# Design review: a minibinder against S23 ribosomal protein

The target was S23 ribosomal protein from Bacteroidota, or possibly one domain of it.

Target sequence: MSEKKFDIEDRLVEFASEIILFCKDLPTDMTGQYYGNQLLRSGGSSALNFGEAQGTNSNRDYIFKASLSLKELKESRVNLKILTKVNYGNEKRRALLLNEVEQLIKIIATIIKNKKK

Starting binder sequence: MQELLAASRSLDEAAEELLSAFRASPPGERERRELLKSGLYGVFRAYWEVFQAIQERRVEEWIRGEPQ

Predicted starting complex, target first:
Amino acid sequence: MSEKKFDIEDRLVEFASEIILFCKDLPTDMTGQYYGNQLLRSGGSSALNFGEAQGTNSNRDYIFKASLSLKELKESRVNLKILTKVNYGNEKRRALLLNEVEQLIKIIATIIKNKKK
Amino acid sequence: MQELLAASRSLDEAAEELLSAFRASPPGERERRELLKSGLYGVFRAYWEVFQAIQERRVEEWIRGEPQ
């Protein structure tokens, strides 16, 4: 690759960070607290698990950690879809996060598929 | 409870500043970007601990019938 344009781990870190900034402005009622906490956990875990995958010594360990990251991204997507349905949080940030999580899911799933070969 | 909520707000501010610095770092500055990323991982981990503590405190207060 002649020039590196992006790093998937870096995108996951930005995604998890943007979730923090999105969640700080959620309503403080029970619904906002519940889904905000779920998003904060899943967003952070998606980045941490994929970051750990980079330090593994085998394809099996890599696939395991990357699969945990993928699972967390899918949970983040569900929570963002619920927040969209009930119109909680900043609409533009939520839409950007939902678009990003869909892209990250596809990328991580492709990375895992390629490692299994 | 107030101290946990204050810690949560401080973590919000740390995330904002670290993300801003991370985005300002050119992709070719690999060592700087790795340090900033490590800092953000620290923020993510701290969030889990603070939120778990908040949740645990709320459950204990609910069981005891204490107001929030």

Every structure and every effect on binding described here came from computation, not from experiment.

## Candidate 1

The mutation was Y to Q at position 47, in the binder's second helix, where the ring lay against target I20 and L40. With the starting design as the baseline, it sharply lowered predicted affinity. No reliable bound structure emerged. Polar glutamine was probably a poor cover for these hydrophobic side chains, and Y47 stayed.

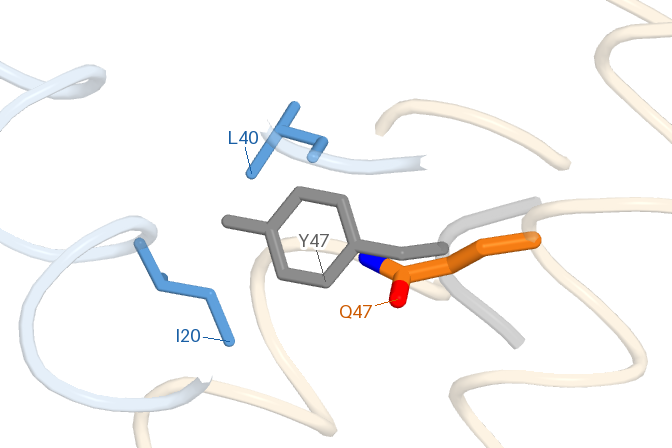
Y to Q at position 47, with the old side chain in gray, the new one in orange, and target I20 and L40 in blue. These views use one predicted model apiece and draw its polar contacts as dashes; the description keeps to bonds found in a majority of the models.

## Candidate 2

Next came L to V at position 19, in the first helix, where leucine touched target E14, S17 and E18. It hurt predicted binding and was dropped. Valine reached only S17, suggesting that it was too short. Elsewhere, binder F44 lost target V13 and S17, while binder F22 picked up V13.

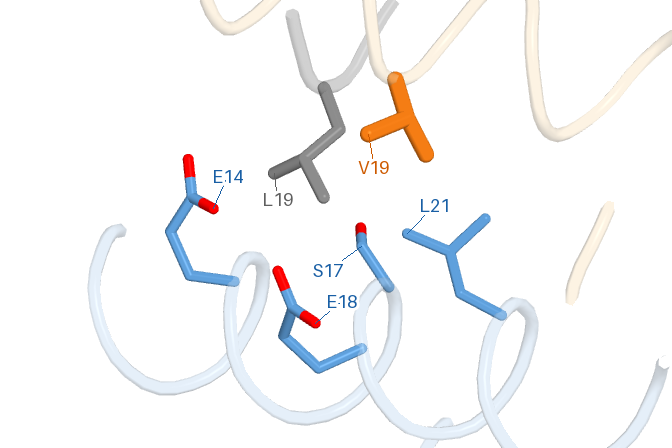
L to V at position 19, with target E14, S17, E18 and L21.

## Candidate 3

L to F at position 19 put an aromatic ring in place of the leucine lying on target E14, S17 and E18. In the prediction, this variant performed worse than the baseline. It could not be placed with confidence, so a mismatch in shape was only a plausible explanation. Leucine stayed.

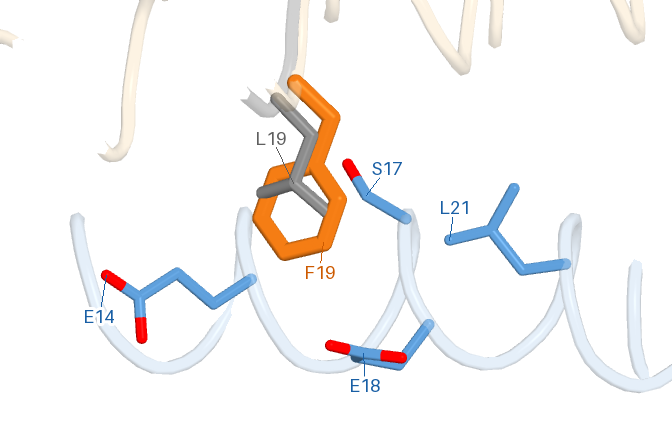
L to F at position 19, with target E14, S17, E18 and L21.

## Candidate 4

L to Q at position 19 offered target E14, S17 and E18 a polar side chain of roughly leucine's size. The computed effect on binding was strongly unfavorable, and the mutation was discarded. No dependable complex was obtained. Leucine may have supplied a nonpolar surface for the carbon portions of these polar residues.

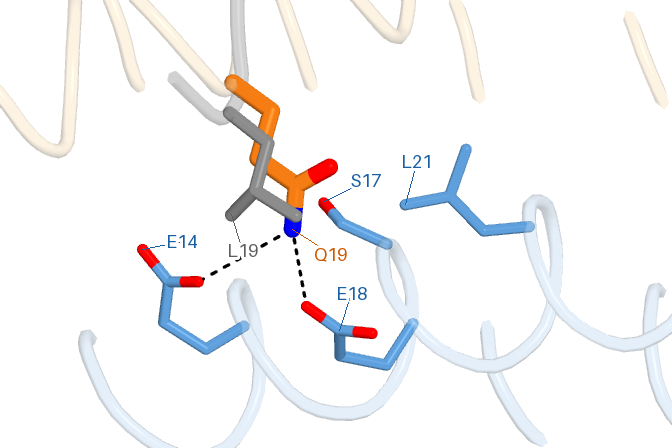
L to Q at position 19, with target E14, S17, E18 and L21.

## Candidate 5

L to A at position 19 cut the side chain touching target E14, S17 and E18 back to a methyl group. The result for predicted binding was a loss relative to the baseline, which stood. The binding geometry was uncertain, but alanine was presumably too small to replace leucine's packing.

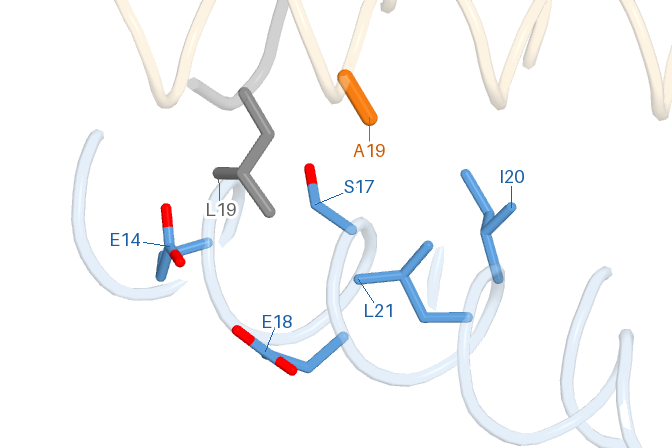
L to A at position 19, with target E14, S17, E18, I20 and L21.

## Candidate 6

Binder R23, in the first helix, formed salt bridges with target E14 and E18. Once R to A at position 23 was made, the modelled interaction was severely undermined. The variant had no trustworthy pose and was set aside. Removing the positive partner of these glutamates was the likely cause.

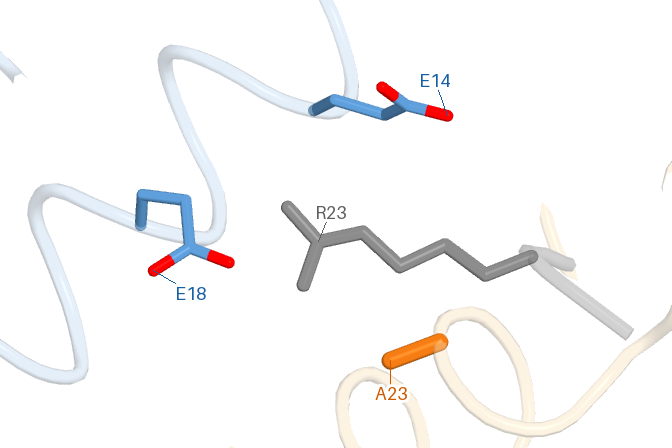
R to A at position 23, with target E14 and E18.

## Candidate 7

F to E at position 51 replaced a second-helix ring that rested on target N37 and L40. Predicted affinity stayed about at baseline. Glutamate lost N37 but still touched L40, suggesting that the ring was dispensable in this background. The mutation was not carried forward.

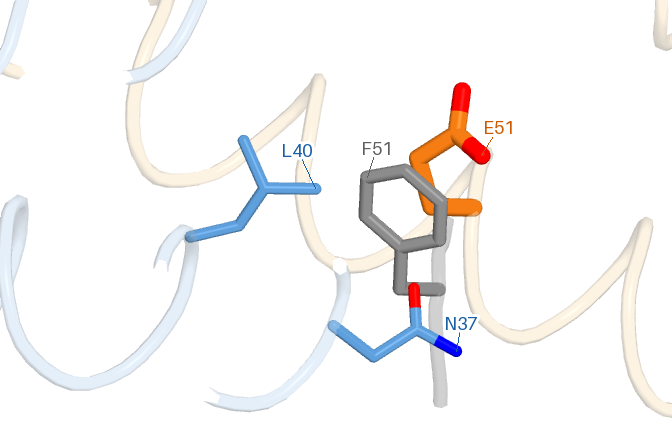
F to E at position 51, with target N37 and L40.

## Candidate 8

K to T at position 37 concerned a second-helix lysine that lay along target E9 and V13 and formed salt bridges with E9 and D10. It badly hurt predicted binding, so lysine stayed. No confident placement was found. Short, neutral threonine probably could supply neither the reach nor the charge.

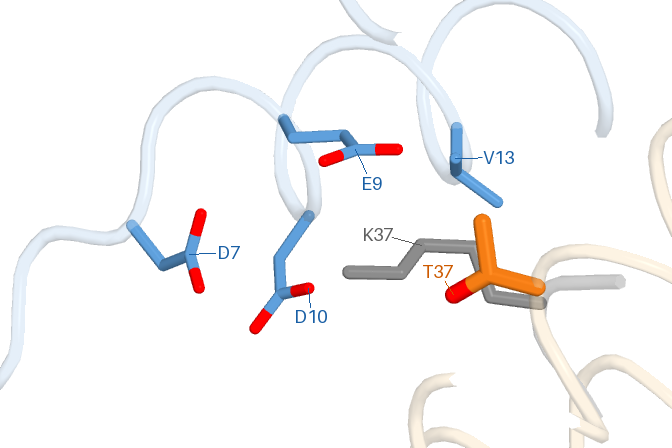
K to T at position 37, with target D7, E9, D10 and V13.

## Candidate 9

Q to Y at position 55 changed a second-helix residue that had no consistent contact with the target. The variant was predicted to perform better than the baseline and took its place.

Tyrosine packed against target Q33 and Y34, probably extending the interface with its broad ring. Binder Y41 also gained a hydrogen bond to the backbone of target A47, while target N37 gained a hydrogen bond with binder W48 and packing from binder Q52.

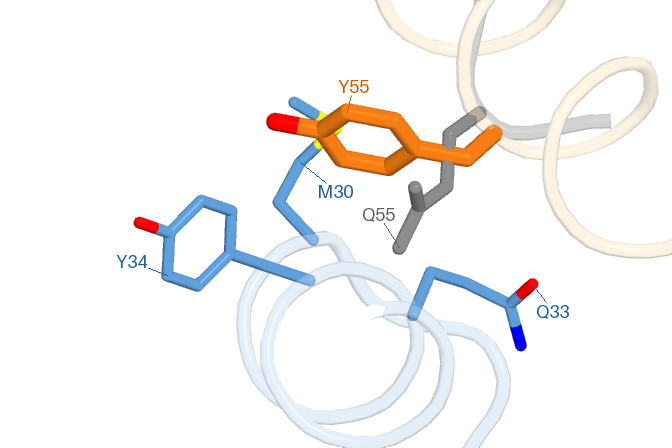
Q to Y at position 55, with the old binder laid onto the new pose beside target M30, Q33 and Y34.

## Candidate 10

F to V at position 22 shrank a first-helix side chain that covered target D10 and E14. Against the baseline now carrying Y55, the predicted effect was strongly unfavorable, and phenylalanine was kept. The variant gave no reliable structure. Valine may have been unable to span the surface that the ring had covered.

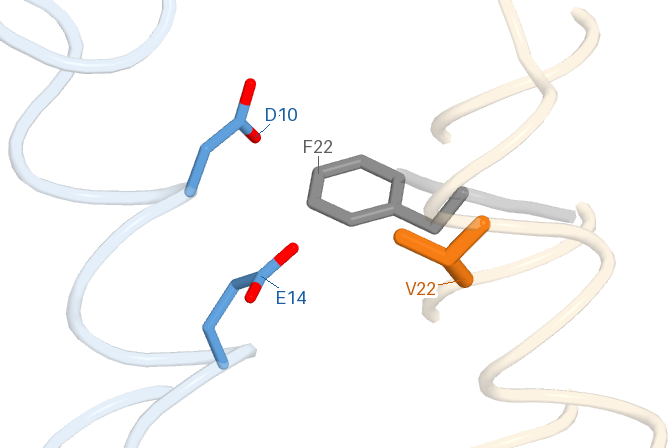
F to V at position 22, with target D10 and E14.

## Candidate 11

W to I at position 48 replaced a second-helix tryptophan that touched target N37, L40 and R41 and hydrogen-bonded to N37. The result was a gain in predicted binding, and this candidate became the baseline.

Isoleucine kept only R41. Binder F44 gained target A47, binder Y55 reached target N37, and binder Q52 made a backbone hydrogen bond with N37. Binder E16 lost its salt bridge to target K24, binder Y41 its bond to target A47, and binder F51 its contact with target Q33. A smaller side chain may have let the helix settle better, though the contacts alone did not explain the gain.

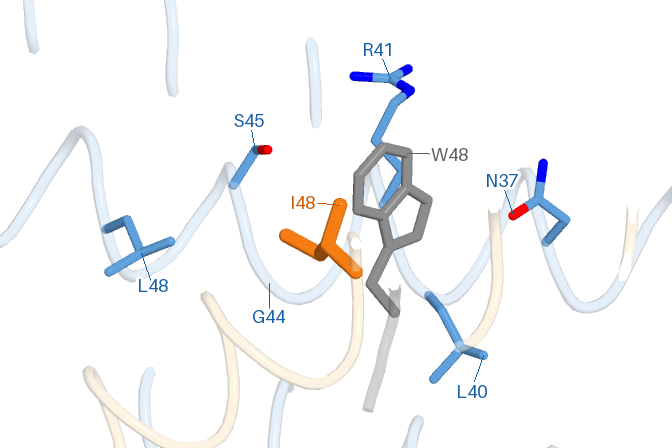
W to I at position 48, with target N37, L40, R41, G44, S45 and L48.

## Candidate 12

Binder F44, in the second helix, sat among target V13, A16, S17, I20, G44 and A47. With F to I at position 44, the modelled interaction was strengthened, and I44 joined I48 and Y55 in the baseline.

Isoleucine touched only target A16 and G44. Binder F51 gained target C23, while binder I48 lost target R41 and binder Q52 lost its backbone bond with target N37. The ring may have been too bulky for this site, despite touching more of it.

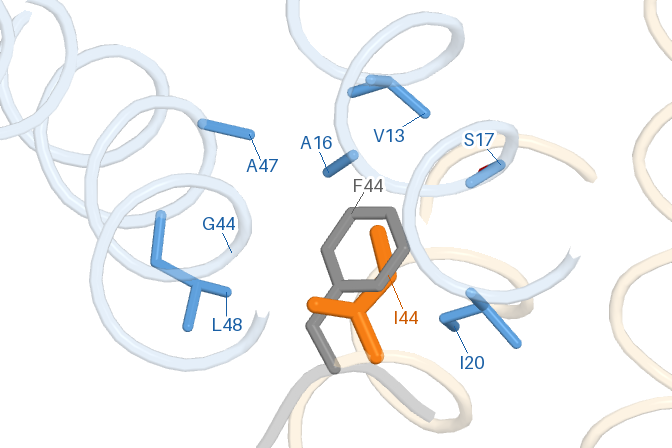
F to I at position 44, with target V13, A16, S17, I20, G44, A47 and L48.

## Candidate 13

I to V at position 48 shortened a side chain that now rested on target G44. Expected affinity remained near baseline, and isoleucine was retained. Valine touched target L40 instead, and binder I44 shifted from target G44 to I20. Either compact, branched residue seemed adequate here.

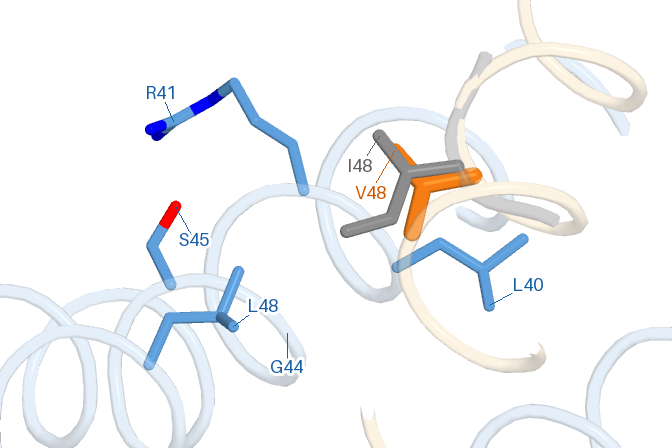
I to V at position 48, with target L40, R41, G44, S45 and L48.

## Candidate 14

R to P at position 23 returned to the arginine paired with target E14 and E18. It greatly hurt predicted binding and was rejected. Proline only grazed E14, while binder F51 lost target C23 and binder I48 regained target R41. As with alanine, the missing charge was the likely cause, and proline may also have disturbed the helix.

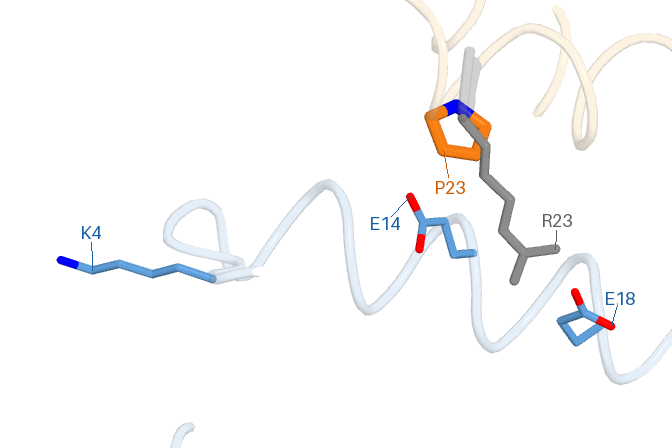
R to P at position 23, with target K4, E14 and E18.

## Candidate 15

L to E at position 19 substituted an acid for the leucine against target E14, S17 and E18. In the model, it performed far worse than the baseline and was dropped. Glutamate kept S17 but sat close to E18, where like charges probably repelled.

Binder A15 and F51 lost target I20 and C23, respectively. A restored salt bridge from binder E16 to target K24 did not compensate, nor did added packing by binder I44 and I48.

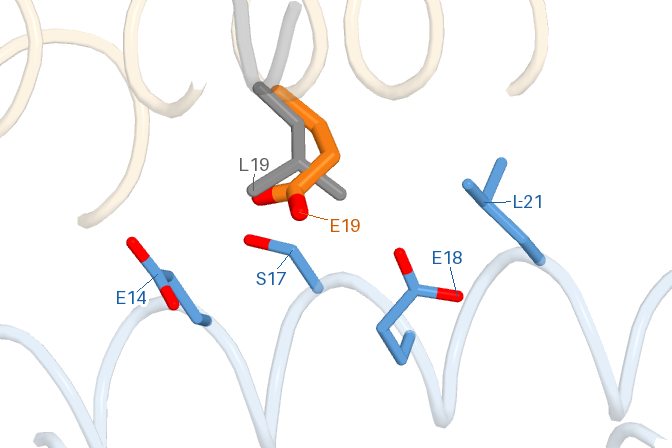
L to E at position 19, with target E14, S17, E18 and L21.

## Candidate 16

R to T at position 45 replaced a second-helix arginine that leaned on target L48. The computed effect was essentially neutral, and arginine stayed. Threonine only brushed L48, and binder I44 and I48 left target G44. Binder I44 reached target I20 and binder Y41 bonded to the backbone of target A47, perhaps offsetting those losses.

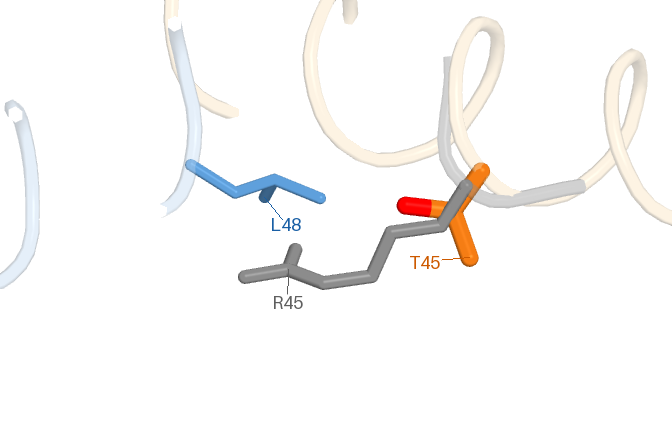
R to T at position 45, with target L48.

## Candidate 17

Y to H at position 41 changed a second-helix ring that hydrogen-bonded to target E9 and touched V13, A47 and L48. Predicted binding was on par with the baseline, which was kept. Histidine held only L48. New packing by binder I44 on target I20 and L48, and by binder I48 on target R41, may have made up the difference.

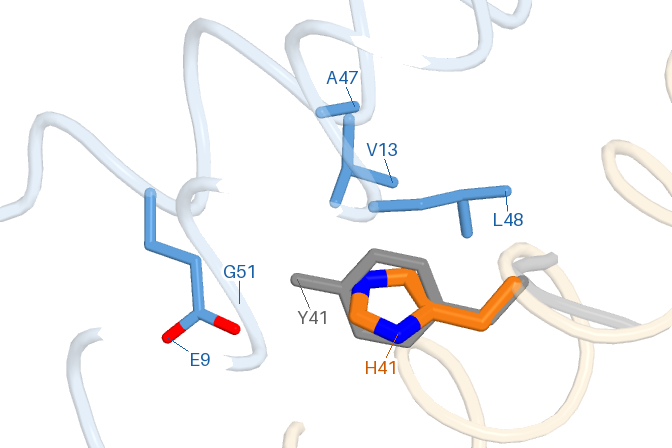
Y to H at position 41, with target E9, V13, A47, L48 and G51.

## Candidate 18

Binder Y55 lay against target Q33, Y34 and N37. After Y to F at position 55, the modelled interaction was preserved at about baseline strength. Phenylalanine kept the same partners, and binder I48 gained target R41. The ring, more than the hydroxyl, appeared to be what mattered. Tyrosine stayed.

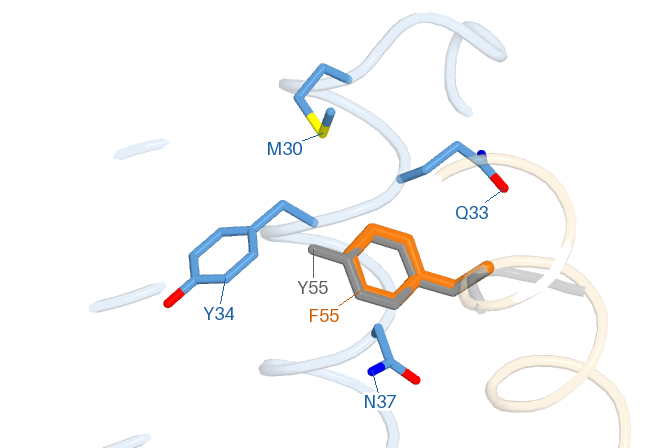
Y to F at position 55, with target M30, Q33, Y34 and N37.

## Candidate 19

L to Y at position 19 placed a hydroxyl-bearing ring where leucine met target E14, S17 and E18. It lowered predicted affinity relative to the baseline and was not adopted.

Tyrosine kept those partners, added target L21 and hydrogen-bonded to E18, and binder E16, I44 and I48 also gained contacts. However, binder R23 lost its salt bridges to target E14 and E18, and binder A15 lost target I20. The ring probably crowded out its neighbors' interactions, as phenylalanine may also have done.

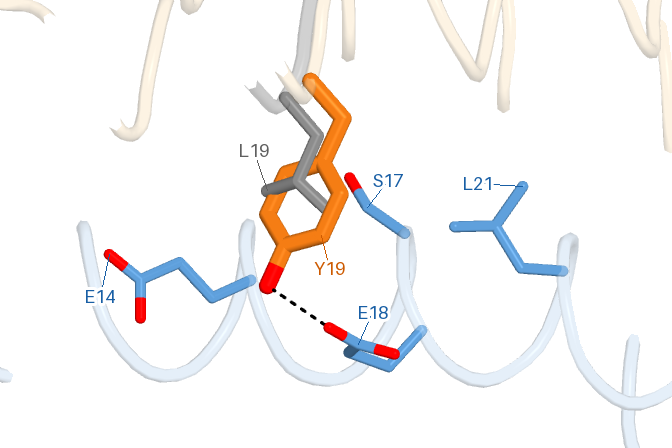
L to Y at position 19, with target E14, S17, E18 and L21.

## The best design and what the target wants

Candidate 12 was the best overall, combining Q to Y at position 55, W to I at position 48 and F to I at position 44. Its predicted binding was far better than the starting design's, and its interface was modelled with confidence.

Final binder sequence: MQELLAASRSLDEAAEELLSAFRASPPGERERRELLKSGLYGVIRAYIEVFQAIYERRVEEWIRGEPQ

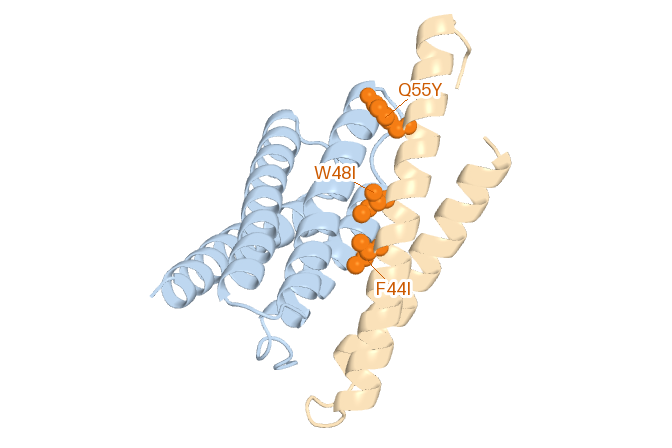
The final complex, with the target in pale blue, the binder in pale orange and the side chains that differ from the start as orange spheres.

Opposite the target's acidic stretch of E9, D10, E14 and E18, the predictions favored long, positive side chains at binder positions 23 and 37, with nonpolar packing from F22 and L19. Leucine beat every replacement tried at position 19, where glutamine and glutamate cost the most.

Along the binder's second helix, they favored compact, branched hydrophobic residues near target G44: isoleucine at 44, and isoleucine or valine at 48. They also favored keeping tyrosine at 47, over target I20 and L40, and placing an aromatic ring at 55, against target Q33 and Y34. Binder positions 41, 45 and 51 each tolerated the one substitution tried.

The predictions argued against removing the positive charge at 23 or 37, giving up the ring at 22 or 47, putting large aromatics at 44 or 48, and making position 19 smaller, bulkier or polar.